# Editing a nanobody against pig AQN-3

The target is carbohydrate-binding protein AQN-3 from Sus scrofa: AQNKGSDDCGGFLKNYSGWISYYKALTTNCVWTIEMKPGHKIILQILPLNLTCGKEYLEVRDQRAGPDNFLKVCGGTGFVYQSSHNVATVKYSRDSHHPASSFNVYFYGIPQGAKA

The starting nanobody, numbered sequentially like the target, is: EVQLLESGGGEVQPGGSLRLSCAASGFTLGSLLMSWYRQAPGKQREWVSTIVLSGGIQYAESVKGRFTISRDNAKNTLYLQMSSLRAEDTAVYYCARAELEGNGFIMRLKEVWGQGTLVTVKP

Structure prediction before any mutation:
């Protein structure tokens, strides 16, 4: 039977703010979809990452942005992604043979035109 | 010009406590991310803790329950309260502020670093 960890892999998030902290090893792909009310945009603050480059990555997309406007990272001292619309996705992916690492992303909504 | 100045380091016995400060000038705290890092001799710099604009906080597993990050926006100062110190906590501690770099959708953090403050936990 599925444990609570596999229920936390991905999901649909409508809270005005919150954390995406890390995932369990059972799933190699997890996708979180964040949706704010129309007239808002989403700020994602990706805390320092220590994923294994070439084996794991974190990806952030604004579904209404063009196909070249996304963030794909495995390491670094932190990133901020600002969506152009009220919907964004966060994806975690790893090779099926690689153990999972942890990561932390804080998200929150702000009105369109506001500065992060 | 943006500057960060760490202070509060020193020598302490195992199990002791220290409070580190990071005074900021040239900007107002409340930027998107403020962090503490540390670098032990011969080791890579490692992340310790981060506080985000809205007050969200995270810690590295090695320091959870022992360290507390905070900020005082009126004094433009970031703090790290360290307790239950161990020999492996010996390091130069750096505060860091994220600067935004990017094209409006993607903004990478280009960190601004202080000079560091040395914490030595005696054997």
């Amino acid at each position: 039977a599925q444990n609570k960890g596999s229920d936390d892999c991905g999901g649909f998030l409508k809270n005005y703010s919150g954390w995406i902290s890390y995932y369990k090893a059972l799933t190699t792909n997890c996708v979180w979809t964040i949706e704010m009310k129309p007239g808002h945009k989403i700020i994602l603050q990706i805390l320092p990452l220590n994923l294994t480059c070439g084996k794991e990555y974190l990806e952030v997309r604004d579904q209404r942005a063009g196909p070249d406007n996304f963030l794909k990272v495995c390491g670094g001292t932190g990133f901020v992604y600002q969506s152009s619309h009220n919907v964004a996705t966060v994806k975690y992916s790893r090779d099926s043979h690689h153990p999972a690492s942890s990561f932390n992303v804080y998200f929150y909504g702000i009105p369109q035109g506001a500065k992060a | 010009e943006v500057q960060l100045l760490e202070s509060g380091g020193g020598e302490v016995q195992p199990g002791g406590s220290l409070r580190l400060s990071c005074a900021a000038s040239g900007f107002t705290l409340g930027s998107l991310l403020m962090s503490w890092y540390r670098q032990a001799p011969g080791k890579q710099r490692e992340w310790v803790s981060t506080i985000v604009l809205s007050g969200g906080i995270q810690y590295a597993e090695s320091v959870k329950g022992r360290f507390t990050i905070s900020r005082d926006n009126a004094k433009n100062t970031l703090y790290l309260q360290m307790s239950s110190l161990r020999a492996e906590d010996t390091a130069v501690y750096y505060c860091a502020r994220a600067e935004l770099e990017g094209n409006g959708f993607i903004m990478r953090l280009k960190e601004v670093w202080g000079q560091g403050t040395l914490v030595t936990v005696k054997p």

Every structure and binding effect described here is computed, and none has been measured.

## I106V/M107A

In the binder's CDR3 loop, I106 rests against target L71 and Y81, while M107 contacts target V80 and Q82 and pairs backbones with V80. Is predicted binding lower or higher after I106V/M107A shortens both side chains?

Neither; it is essentially the same, and the starting design remains the incumbent. No reliable pose emerges to explain why the pair is tolerated.

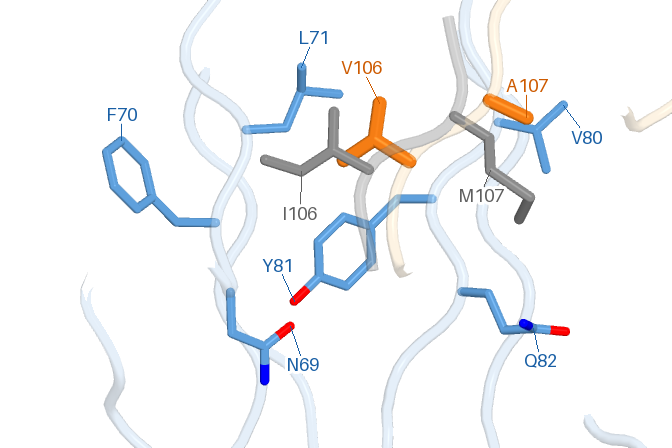
I106V/M107A near target L71, V80, Y81 and Q82, with old side chains gray, new ones orange and target residues blue. These views use one predicted model apiece and draw its polar contacts as dashes; the description keeps to bonds found in a majority of the models.

## I106V

Alone, I106V removes one carbon from the side chain that meets target L71 and Y81. Would it tighten or loosen the predicted grip?

Probably loosen it, so the incumbent stays. Valine's placement is uncertain, but it may fill this hydrophobic patch less well. Why adding M107A would mask that cost is unclear.

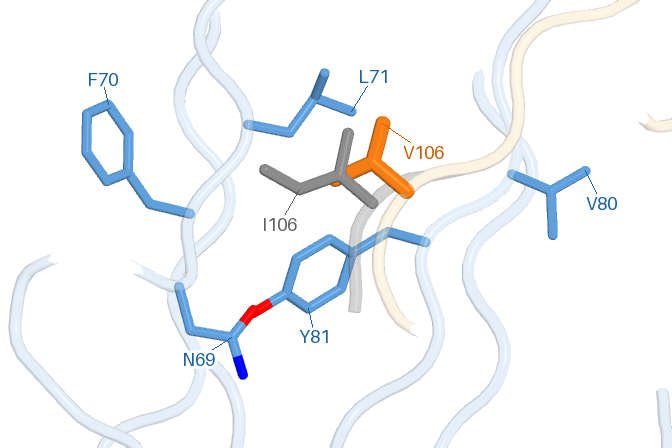
I106V beside target N69, F70, L71 and Y81.

## I57V

In CDR2, binder I57 only grazes target W19. Is I57V likely to make the binder stickier?

No, predicted binding is about unchanged, and the edit is dropped. The new contacts are unresolved, though a residue so lightly engaged plausibly has little to lose from a small trim.

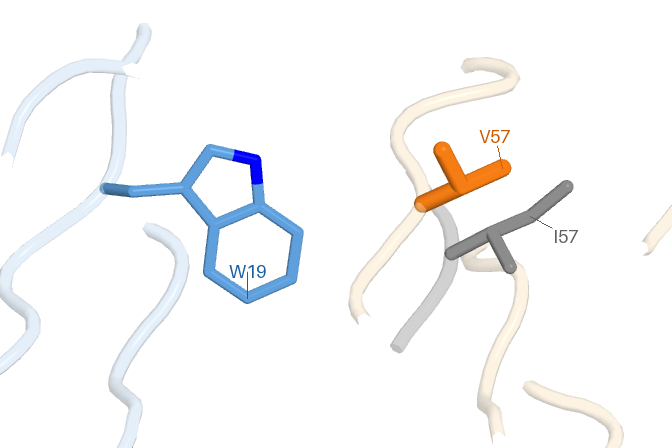
I57V beside target W19.

## G104L

Binder G104, in CDR3, makes only glancing contact with target Q82. Were the binder to carry G104L, how would it fare against the incumbent?

Worse, by prediction, so glycine stays. Without a dependable pose the reason is a guess: a branched, greasy side chain may be a poor neighbor for the target's polar glutamine.

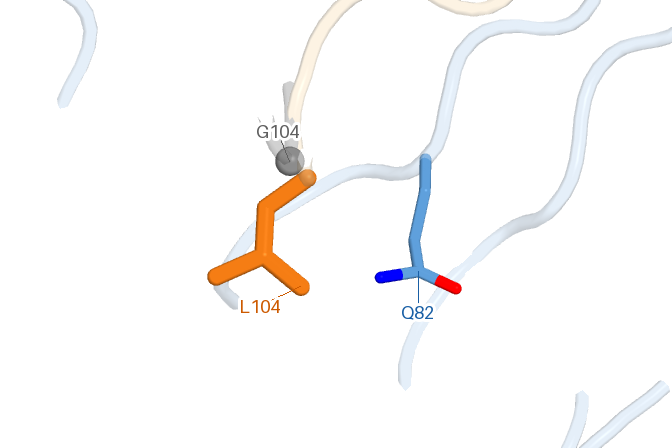
G104L beside target Q82.

## G104N/I106V

This variant puts asparagine in place of binder G104, at the fringe of target Q82, and shortens I106, which lies against target L71 and Y81. Would you expect G104N/I106V to help the binder engage?

No, computed engagement seems unaffected, and neither edit is kept. Since I106V alone is probably harmful, asparagine may offset its cost, but there is no trustworthy structure to show how.

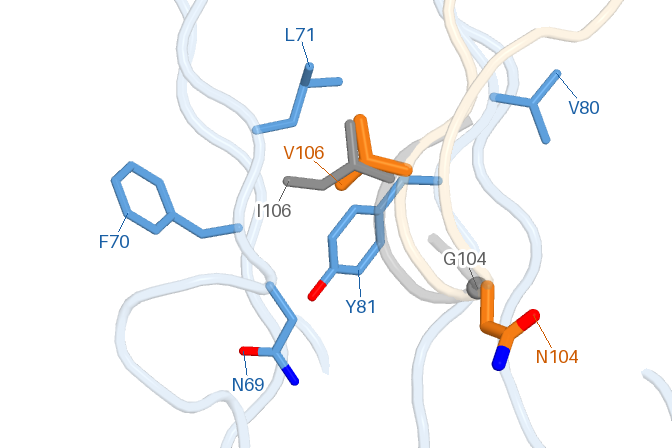
G104N/I106V with target N69, F70, L71 and Y81.

## Q58A/F105S

Binder Q58, in CDR2, touches target W19, L47 and N104 and hydrogen-bonds to the last. Binder F105, in CDR3, lies against target N69 and S84 and pairs backbones with Q82. Assuming Q58A/F105S were built, would it beat the incumbent?

Probably not; they are predicted to be even, and the incumbent stays. A58 retains only target W19, while S105 keeps the backbone pairing and hydrogen-bonds to target N69. Elsewhere, binder W47 trades target P48 for N104, I57 gains a backbone hydrogen bond to target W19, K64 reaches target N3, and S54 loses its bond to target Y106. These gains and losses may cancel.

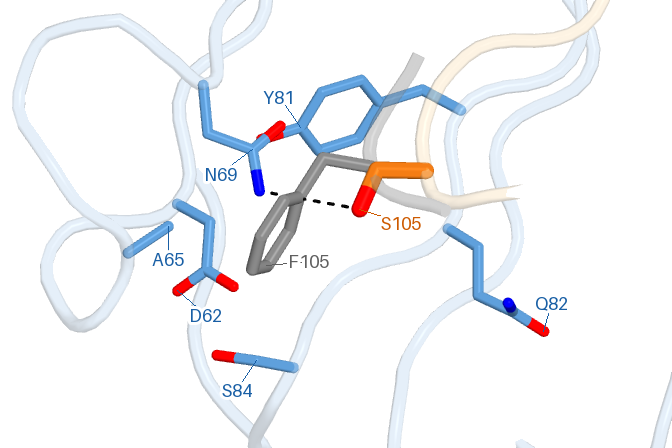
F105S among target N69, Y81, Q82 and S84.

## I106F

An aromatic ring now replaces the binder isoleucine that sits against target L71 and Y81. Is predicted binding lower or higher after I106F?

Lower, so isoleucine stays. The ring cannot be placed reliably. With the smaller valine also probably worse alone, the patch seems to care about shape as well as hydrophobicity.

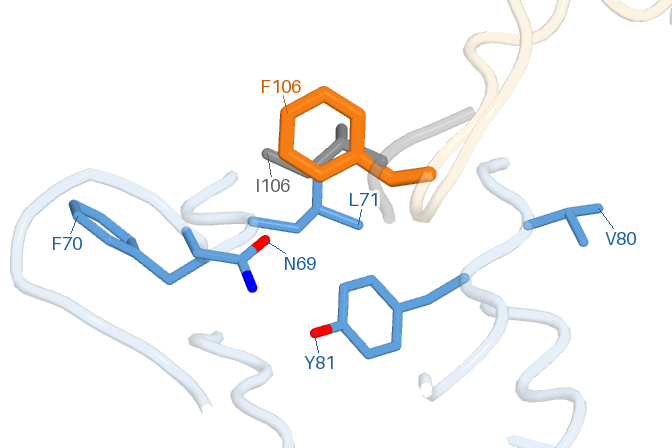
I106F beside target N69, F70, L71 and Y81.

## L32E/I57G

Binder L32, in CDR1, leans on target Q45 and V80, and binder I57 brushes target W19. Would L32E/I57G tighten or loosen the grip?

Loosen it, the prediction says, and both edits are dropped. The variant has no settled pose. A charge beside hydrophobic target V80 could be costly, and glycine could make CDR2 too flexible, but neither effect is isolated.

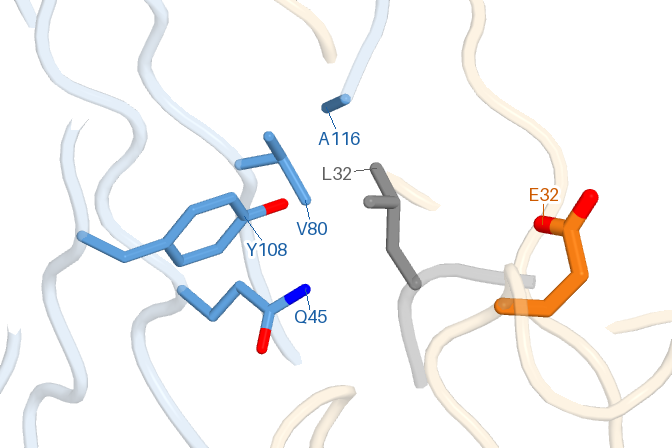
L32E near target Q45, V80 and Y108.

## Q58A

On its own, Q58A strips away the side chain that spans target W19, L47 and N104, including the amide that bonds to N104. Is that likely to make the binder stickier?

No, the prediction leans toward less sticky, and glutamine stays. Lost packing and hydrogen bonding are a reasonable explanation, although alanine's contacts here are uncertain. The even result for Q58A/F105S hints that serine compensates in that pair.

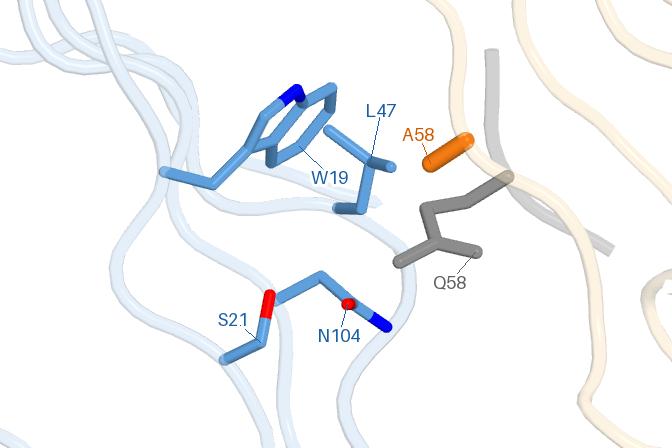
Q58A facing target W19, S21, L47 and N104.

## F105Y/E111P

Binder F105 meets target N69, S84 and the backbone of Q82; farther along CDR3, E111 touches target T77. Were the binder to carry F105Y/E111P, how would it fare?

Likely better, by prediction, and this variant becomes the incumbent. Y105 and P111 keep their predecessors' contacts, while binder V52 loses touch with target Q45, so the contacts do not explain the gain. Tyrosine's hydroxyl may suit the polar surroundings, or proline may stiffen the loop; neither edit can take sole credit.

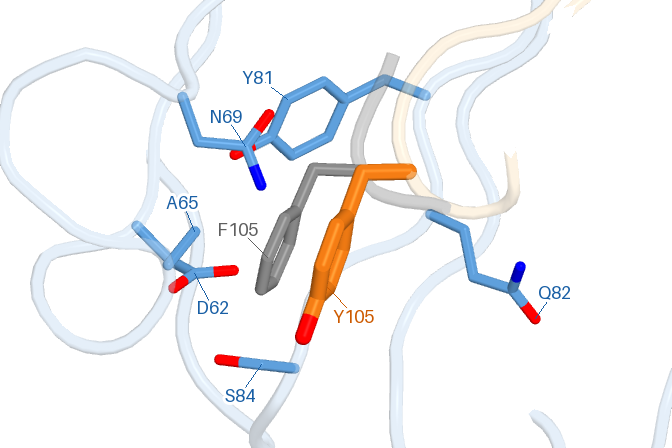
F105Y among target N69, Y81, Q82 and S84.

## Q58L/M107V

In this incumbent, binder Q58 contacts target W19 and N104 and hydrogen-bonds to target S21 and N104. Binder M107 meets target V80 through packing and backbone pairing. Would you expect Q58L/M107V to help engagement?

No, it is predicted to hinder it, and the incumbent holds. No convincing pose is available, but leucine cannot form glutamine's side-chain hydrogen bonds, and branched valine may sit awkwardly against target V80. Either could contribute.

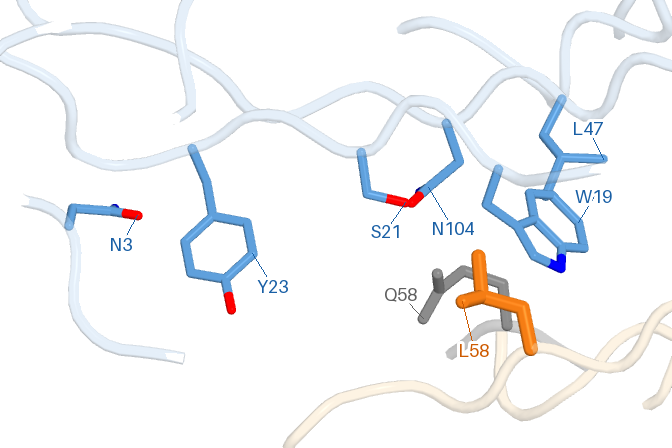
Q58L facing target W19, S21, L47 and N104.

## G104H

Binder G104 now makes a backbone hydrogen bond to target Q82. Assuming the G104H variant were built, would it beat the incumbent at binding?

Most likely yes, according to the prediction, and it becomes the incumbent. H104 keeps the same bond and adds no contact that explains the gain. Considering leucine and asparagine too, this position may prefer polar side chains to greasy ones, though those variants lack F105Y/E111P.

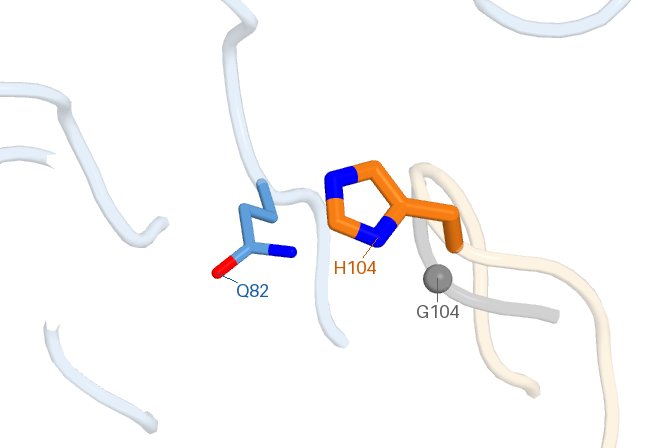
G104H beside target Q82.

## N103G/K110N

Two of the binder's CDR3 residues sit at the interface's edge: N103 skims target D68, and K110 skims target T77. Is predicted binding lower or higher after N103G/K110N?

Higher, and both edits join the incumbent. G103 has no lasting target contact, N110 still only brushes target T77, and binder Y105 gains contact with target S83. Glycine may let the loop settle differently, or losing lysine's charge may help; the pair cannot be separated.

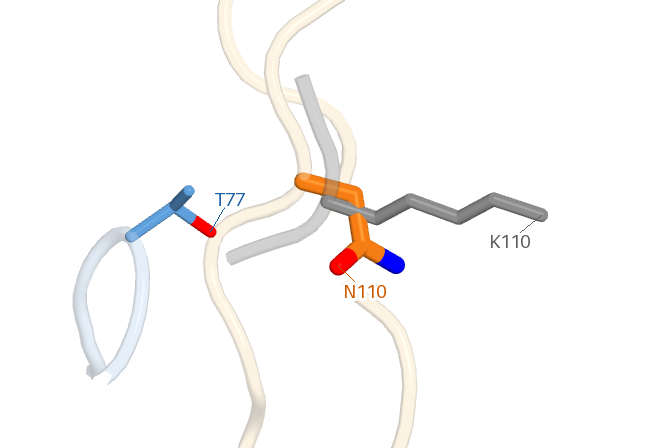
K110N beside target T77.

## Q58A/M107A

Binder Q58 now lies against target W19, L47 and N104, bonding to S21 and N104, while binder M107 still holds target V80. Would Q58A/M107A tighten or loosen the predicted grip?

Loosen it greatly, so the incumbent stays. A58 still touches target W19 and N104 but loses L47 and both hydrogen bonds. A107 keeps only its backbone pairing. Binder W47 also loses target L47, and Y105 loses target S83 and S84. New contacts from binder V52 to target W19 and binder K64 to target N3 apparently cannot compensate.

Each alanine is tolerated in a different pair on the starting design, so the large loss may reflect weakening both loops together, or the changed CDR3 context.

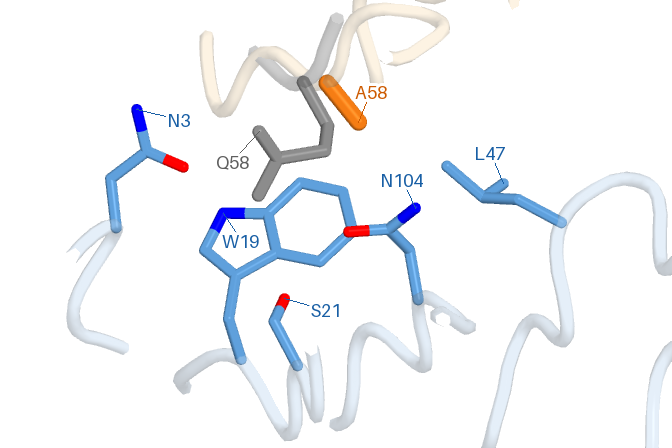
Q58A with target N3, W19, S21, L47 and N104.

## The final design and what AQN-3 wants

The best design carries N103G/G104H/F105Y/K110N/E111P and is predicted to bind far better than the start, with moderate confidence in its modelled interface.

Its sequence is: EVQLLESGGGEVQPGGSLRLSCAASGFTLGSLLMSWYRQAPGKQREWVSTIVLSGGIQYAESVKGRFTISRDNAKNTLYLQMSSLRAEDTAVYYCARAELEGGHYIMRLNPVWGQGTLVTVKP

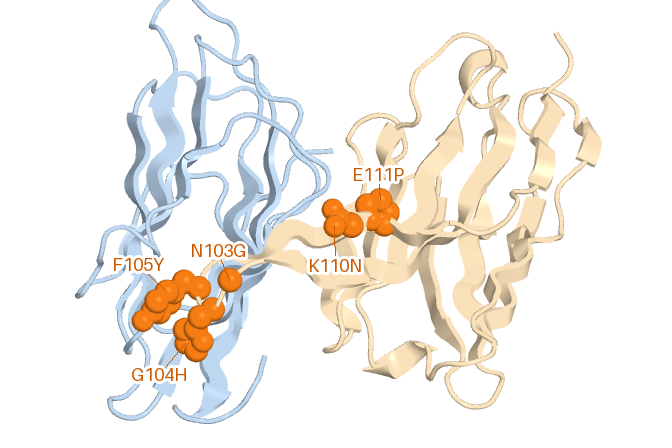
The final complex, with the target pale blue, the binder pale orange and side chains that differ from the start as orange spheres.

The predictions favor a CDR3 that runs alongside a target strand, with binder residues 105, 107 and 109 pairing backbones with target Q82, V80 and G78. Hydrophobic side chains accompany that pairing: isoleucine at 106 against target L71 and Y81, methionine at 107 on target V80, and leucine at 109 on target F79. Around them, the favored choices are histidine at 104, tyrosine at 105 together with proline at 111, and glycine at 103 together with asparagine at 110.

At a second patch, the predictions favor glutamine at binder 58, which can both pack against target W19 and L47 and hydrogen-bond to target S21 and N104. Binder W47 and T50 also cover target L47, and binder V52 and S54 meet target Y106, though no variant tests these four.

The predictions argue against leucine at binder 104, phenylalanine or probably valine alone at 106, and the pairs L32E/I57G and Q58L/M107V. Above all, they disfavor cutting both Q58 and M107 back to alanine.